User: The target is heme oxygenase from Pseudoalteromonas: MDMETIKENTLTAQFKAETTSIHDGLDKAIMTKRPFSSIERYALFLQVQLAFHITVAPLYHDKRFQDCIAGLAGMQRLDAVYDDLCDLSFKQQADEILKQYADKRTFSFEQGLAWLYVVEGSNLGAEYLLKAAKRIDLSETFGARHLAPAEQGRGAAWQQFSNSINKIELDDLQRKNALIAAQQAFSFVRELVDKTFA

The starting nanobody, numbered sequentially along its chain, is: QVQLQESGGGLVQPGGSLRLSCAASGFTISNSVMSWVRQAPGEGREWVSSIYGRIGLMYYADSVKGRFTIARDNVKNTLYLLMDSLKSDDTAVYYCARIRSGNSWSISWGQGTQVTVSS

This is the structural model for those sequences.
């Protein structure tokens, strides 16, 4: 069996291939906003994170995904993002974001898989964000808890998630729709960045 | 040490009501994602409801929406499940669970309390 062919056919490999460009563009757009130049700008970044996490939160409690993704409930970080905003005295803004984005979207199965891929994949890059947050005197227990690694480590957590979704069988149309949905998830976050930092 | 102790189960007729309680110690329930999970005889565990820490958002399984209410008392550090319009399908052992926030995939469970809905 050709190991390169197996890797190229996995859902996570296809997600990565189809989203690398838009992901790189999003990362650059975020850093252009200088989110770690002050507590106030970091709080804008946290508001983007909260809006995205509340939008996807129903997926973590959705039987369709709980049945196929082991440990899904424990991966959720919505409350950590909220607590980070509260630490910095931005509770009112956090509550407004929750009202605006809670329960505003429903997901098909393919859309839910794709949006979970995007949010769970973001934890791999969070190591660099945590280091940047520490330079402005934040930590895993104050202001930056949502950036902390999972207990088993970022790589192990990602591998557990990836193994679960790579076992899901999708036909060609379902895969195409999932890949489109992953690009849409990145576009959604970009819209949040543009609106929040405007 | 983290401890969760459920109570309030019992035998009830269809259409009846019960309130389950989960006394927590060793941590503050308002800082955690707290859940109710049930297990019917011969079945796997089924998620029922969750309440998120300080945010206070509540989620319910479709099978219990409109009939069950998750609630908490932060002074008593106690989680509740208010169950109305009970059906025979609700018969199960009900467990309280804490899901750590932030970075831990580690669930703490209570011992469970039996709910039996029978005429």
């Amino acid at each position: 069996m050709d190991m390169e062919t197996i890797k190229e056919n996995t859902l996570t490999a296809q997600f990565k291939a189809e989203t690398t460009s838009i992901h790189d563009g999003l990362d650059k757009a975020i850093m252009t906003k200088r989110p770690f130049s002050s507590i106030e700008r970091y709080a804008l970044f946290l508001q983007v994170q909260l809006a995205f996490h509340i939008t996807v939160a129903p997926l973590y409690h959705d039987k369709r995904f709980q049945d196929c993704i082991a440990g899904l409930a424990g991966m959720q970080r919505l409350d950590a993002v909220y607590d980070d905003l509260c630490d910095l005295s931005f509770k009112q803004q956090a509550d407004e974001i929750l009202k605006q984005y809670a329960d505003k979207r429903t997901f098909s199965f393919e859309q839910g898989l794709a949006w979970l891929y995007v949010v769970e994949g973001s934890n791999l890059g969070a190591e660099y964000l945590l280091k940047a947050a520490k330079r402005i005197d934040l930590s895993e227990t104050f202001g930056a808890r949502h950036l902390a690694p999972a207990e088993q480590g970022r790589g192990a957590a990602w591998q557990q998630f990836s193994n679960s979704i790579n076992k899901i069988e999708l036909d060609d149309l379902q895969r195409k729709n999932a890949l489109i949905a992953a690009q849409q998830a990145f576009s959604f976050v970009r819209e949040l960045v543009d609106k929040t930092f405007a | 040490q983290v401890q969760l102790q459920e109570s309030g189960g019992g035998l009830v007729q269809p259409g009846g009501s019960l309130r389950l309680s989960c006394a927590a110690s060793g941590f503050t329930i308002s800082n955690s994602v707290m859940s109710w999970v049930r297990q019917a005889p011969g079945e796997g565990r089924e998620w029922v409801s969750s309440i998120y820490g300080r945010i206070g958002l509540m989620y319910y399984a479709d099978s219990v929406k409109g009939r069950f209410t998750i609630a908490r008392d932060n002074v008593k550090n106690t989680l509740y499940l208010l169950m109305d319009s009970l059906k025979s399908d609700d018969t199960a052992v009900y467990y309280c669970a804490r899901i750590r926030s932030g970075n831990s995939w580690s669930i703490s469970w209570g011992q469970g309390t039996q709910v039996t809905v029978s005429s």

Model: All structures and outcomes here come from computed predictions, not from measurements.

User: Binder Arg54 forms a salt bridge with target Asp83 and lies against Tyr82 and Cys86. Binder Leu57 touches target Ile54, while binder Asn103 contacts target Ala148 through Glu151. Should I expect R54E/L57F/N103Q to boost binding?

Model: No, expect a steep decline. The variant has no reliable modelled pose. Glutamate may repel target Asp83, but the three swaps cannot be judged separately.

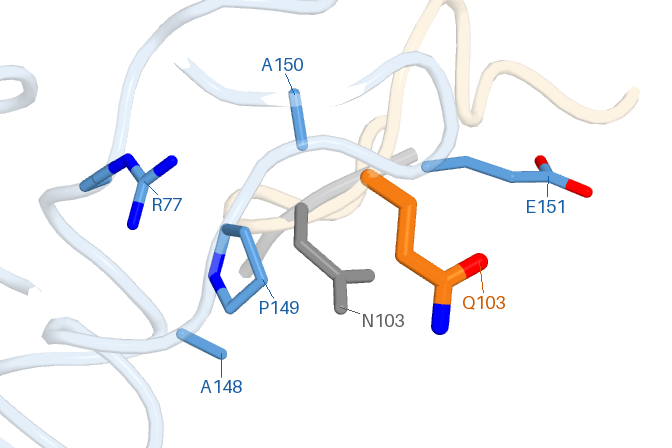
N103Q near target Ala148 through Glu151, with the old side chain gray, the new one orange and target residues blue. Each close-up shows one of several predicted models, with close polar atoms joined by dashes; the text follows the consensus of the predictions, so the two can differ.

User: I need a binder at least as good as the parent sequence. Does R54Y alone, replacing the partner of target Asp83, clear that bar?

Model: No, it is predicted to fall far short, with no convincing placement on the target. Tyrosine offers packing surface but no positive charge, so the salt bridge probably matters.

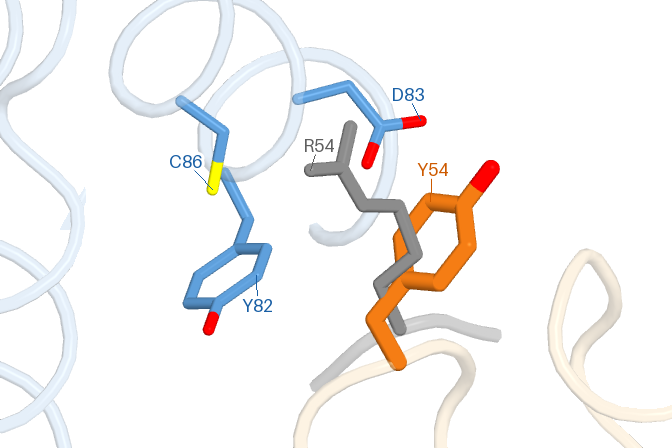
R54Y beside target Tyr82, Asp83 and Cys86.

User: Binder Ser101 hydrogen-bonds to target Asp79. Say we engineer in S101I. Gain, loss, or no real change in binding?

Model: A large predicted loss, and the pose is uncertain. Isoleucine lacks the hydroxyl and likely crowds a carboxylate with nonpolar bulk.

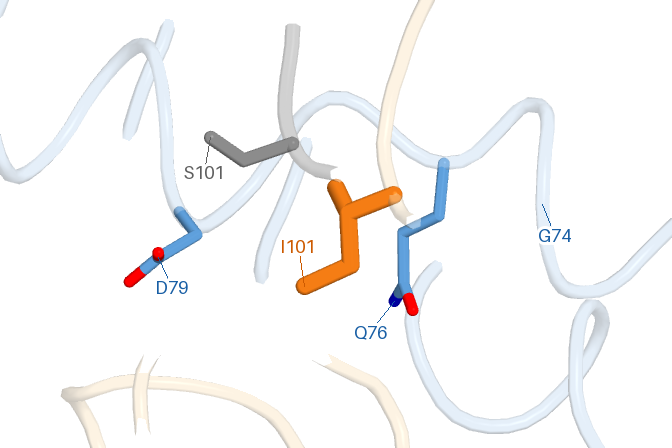
S101I with target Gly74, Gln76 and Asp79.

User: Binder Ile55, in CDR2, rests against target Leu78, Tyr82 and Leu98. Should I expect I55Q to help?

Model: No, expect much weaker binding. No dependable pose emerges, but a polar amide plausibly suits this hydrophobic patch poorly.

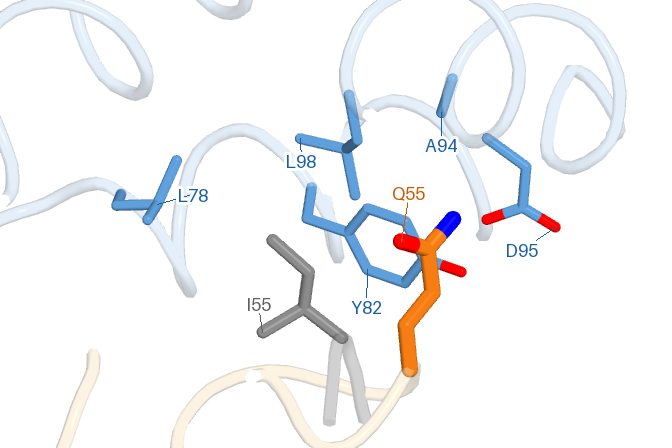
I55Q laid onto the parent's pose, near target Leu78, Tyr82 and Leu98.

User: Binder Tyr52 hydrogen-bonds to target His61 and Gln76 and touches Leu78. Does Y52R at least match the parent sequence?

Model: No, its predicted binding falls far below, and its placement is unresolved. Arginine can donate hydrogen bonds, but probably cannot reproduce the fit of the aromatic ring.

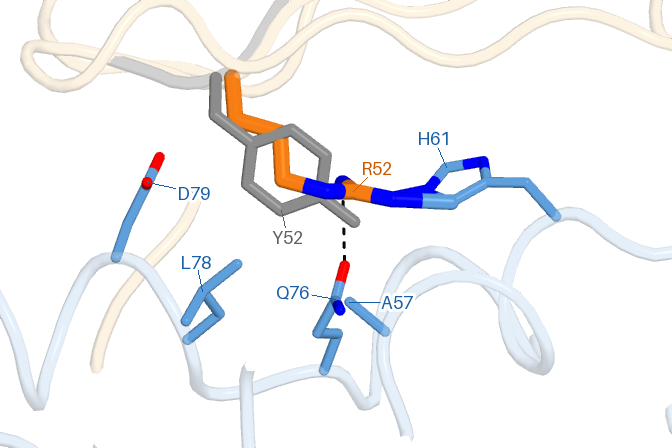
Y52R among target His61, Gln76, Leu78 and Asp79.

User: Binder Ile55 sits on that hydrophobic patch. In CDR3, Gly102 grazes target Arg77, Asp79 and Ala80, and binder Trp105 covers target Gly71 and Gly74. Is I55A/G102M/W105G a gain, a loss, or no real change?

Model: A large predicted gain, making this the parent sequence. Binder Met102 lies against target Arg77, Arg145, His146 and Ala148, and its backbone hydrogen-bonds to those of Gly74, Gln76 and Glu151. Binder Ala55 still touches target Tyr82, and binder Gly105 only brushes target Gln152. The binder's Gly53 backbone gains a bond to target Asp79, while its Ser104 loses one to target Glu151. Methionine may anchor the loop while the smaller residues let it settle, though no single swap can take the credit.

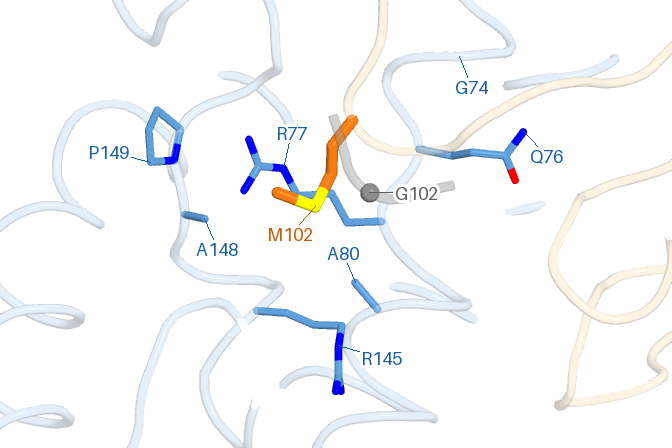
G102M, with the old binder laid onto the new pose, near target Gly74, Gln76, Arg77, Arg145 and Ala148.

User: Binder Ser50 hardly reaches target His61. Should I expect S50K to boost binding?

Model: No, expect a sharp drop. Lysine makes fuller contact with target His61, but confining a long, charged side chain there may cost more than it returns.

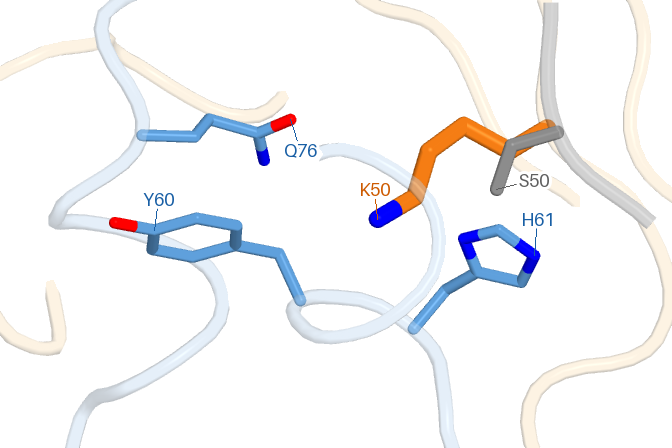
S50K near target Tyr60, His61 and Gln76.

User: Binder Ile107, in CDR3, has no lasting contact with the target. Is I107A at least as good as the parent sequence?

Model: Yes, it is predicted to surpass it, and is carried forward. Alanine makes no stable contact either, and binder Tyr59 loses its contact with target Pro58, so the contacts do not explain the gain.

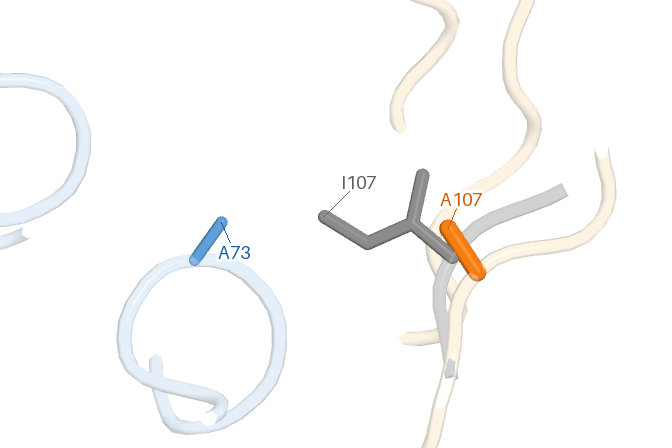
I107A with target Ala73.

User: Binder Val33, in CDR1, skims target Gln76 and Asp79. Say we introduce V33I. Gain, loss, or no real change?

Model: A predicted gain, and this becomes the parent sequence. Binder Ile33 now rests on target Gln76, which also hydrogen-bonds to binder Tyr52, and binder Tyr59 regains target Pro58. The extra carbon probably fills a small gap.

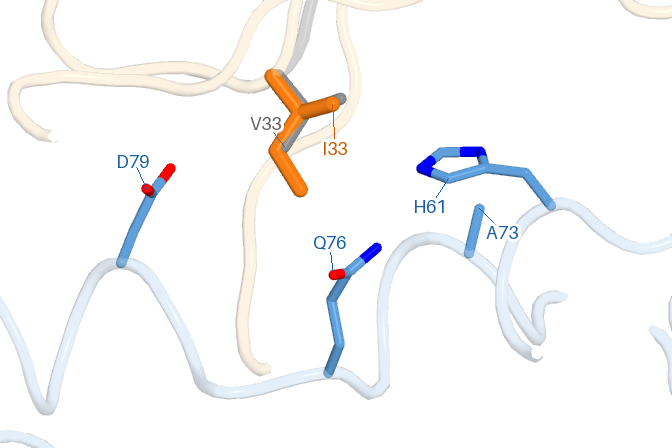
V33I near target His61, Ala73, Gln76 and Asp79.

User: Binder Ala55 touches target Tyr82. Should I expect a boost from restoring isoleucine with A55I?

Model: No, expect essentially no change, so alanine stays. Isoleucine adds contact with target Leu78 and Asp79, and binder Ser101 gains a hydrogen bond to that aspartate. However, binder Gly53 loses its own, and binder Tyr52 and Leu57 give up some packing. These changes seem to cancel.

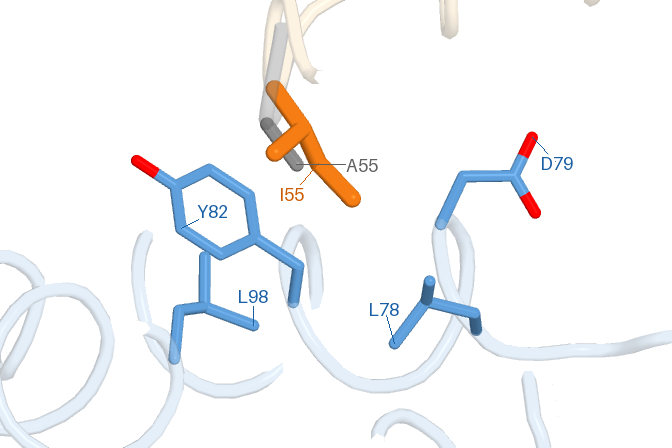
A55I against target Leu78, Asp79, Tyr82 and Leu98.

User: Binder Ile33 touches target Gln76, binder Tyr52 bonds to target His61 and Gln76, and binder Arg54 pairs with target Asp83. Does I33L/Y52A/R54F clear the parent's bar?

Model: No, it is predicted to miss by a wide margin. Leucine shifts to target His61 and Ala73, alanine only grazes Asp79, and phenylalanine meets Tyr82 and Asp83 without a salt bridge. Losing the CDR2 polar contacts is a likely cause, although the swaps' effects are entangled.

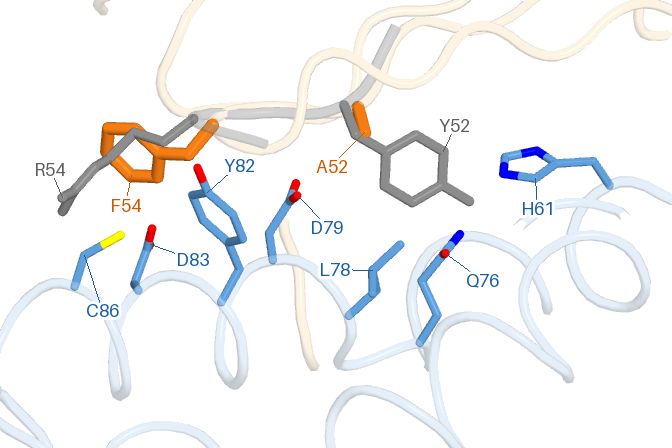
R54F and Y52A with target His61, Gln76, Asp79, Tyr82 and Asp83.

User: Binder Met102 contacts target Arg77, Arg145, His146 and Ala148, whereas binder Met58 and Ala107 have no consistent partners. Would M58I/M102G/A107I bring a gain, a loss, or no real change?

Model: A predicted loss. Glycine keeps the backbone bonds to target Gly74 and Gln76, but loses the one to Glu151 and the methionine's packing. Neither isoleucine engages the target. The lost packing may contribute, but this variant also undoes the favorable I107A.

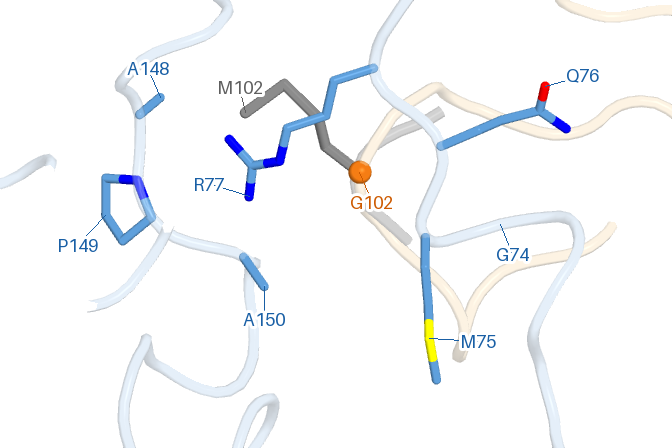
M102G near target Gly74, Gln76, Arg77 and Ala148.

User: Binder Ile99, in CDR3, leans on target Ala73. Should I expect I99W to strengthen binding?

Model: No, expect a large decline. Tryptophan reaches both target Ala73 and Gly74, and binder Ser50 and Ser101 gain hydrogen bonds, so the contacts leave this unexplained. The large ring may be hard to accommodate.

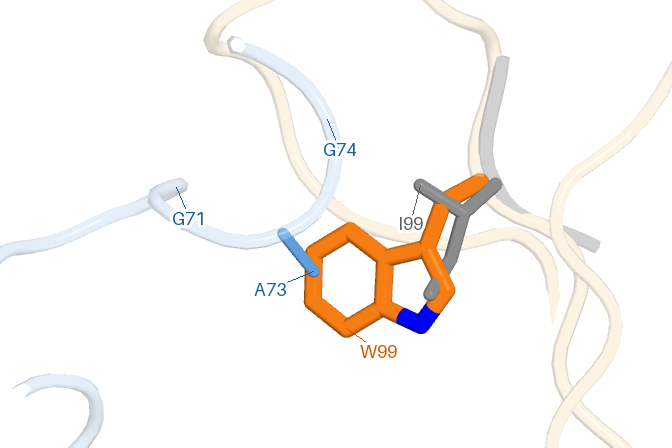
I99W beside target Gly71, Ala73 and Gly74.

User: Binder Ser32 lightly touches target Asp79, binder Tyr52 bonds to target His61 and Gln76, and binder Met102 reaches the patch around target Arg77. Does S32N/Y52E/M102G hold up against the parent sequence?

Model: No, predicted binding is far weaker. Asparagine finds no regular partner, and glycine again gives up the methionine's packing. Glutamate keeps the hydrogen bonds to target His61 and Gln76 but sits close to Asp79. Repulsion between those negative charges may add to the cost of the other swaps.

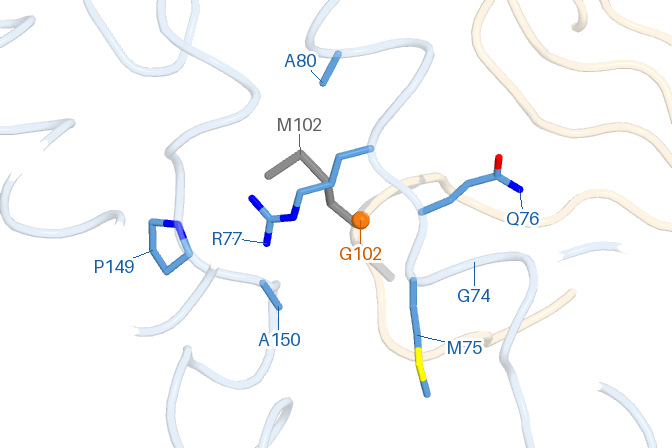
M102G with target Gly74, Gln76, Arg77 and Ala80.

User: Binder Ile33 rests on target Gln76. Say we make I33L alone. Gain, loss, or no real change?

Model: A loss is predicted. Leucine contacts target His61 and Ala73 instead. Binder Met102 loses its backbone bond to target Gln76 and its contact with Arg145, and binder Asn103 loses a bond to target Gln152. Valine and isoleucine both branch nearer the backbone than leucine does, so shape probably matters alongside size.

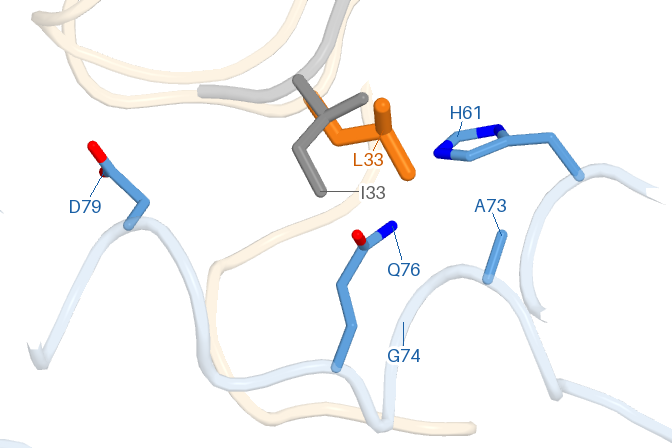
I33L among target His61, Ala73, Gly74 and Gln76.

User: Which design ranks best overall?

Model: The V33I/I55A/G102M/W105G/I107A variant, which has a confidently modelled interface and is predicted to bind far better than the start: QVQLQESGGGLVQPGGSLRLSCAASGFTISNSIMSWVRQAPGEGREWVSSIYGRAGLMYYADSVKGRFTIARDNVKNTLYLLMDSLKSDDTAVYYCARIRSMNSGSASWGQGTQVTVSS

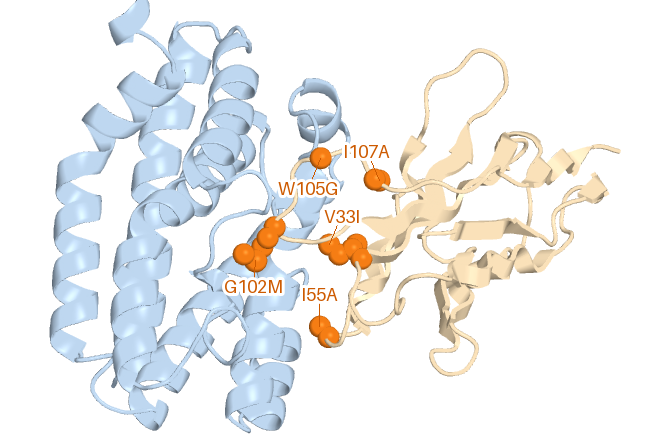
The final complex, with the target pale blue, the binder pale orange and side chains that differ from the start as orange spheres.

User: What does this target want from a binder?

Model: In CDR2, the predictions favor an aromatic, hydrogen-bonding Tyr52 against target His61 and Gln76, and a positive Arg54 opposite target Asp83. Binder position 55 does well with nonpolar alanine or isoleucine against target Tyr82. In CDR1, isoleucine at 33 fits target Gln76 better than valine or leucine.

In CDR3, they favor Met102, as part of a set with binder Ala55 and Gly105, reaching target Arg77, Arg145, His146 and Ala148. The loop's backbone bonds to target Gly74, Gln76 and Glu151, supported by a salt bridge from binder Arg100 to target Glu151 and hydrogen bonds from binder Asn103 and Ser104. Alanine is preferred at binder position 107, despite making no stable contact.

The predictions argue against lysine at binder position 50, isoleucine at 101, tryptophan at 99 and glutamine at 55, as well as a charged residue at 52 or loss of the positive charge at 54. Extra contact alone does not reliably improve predicted binding.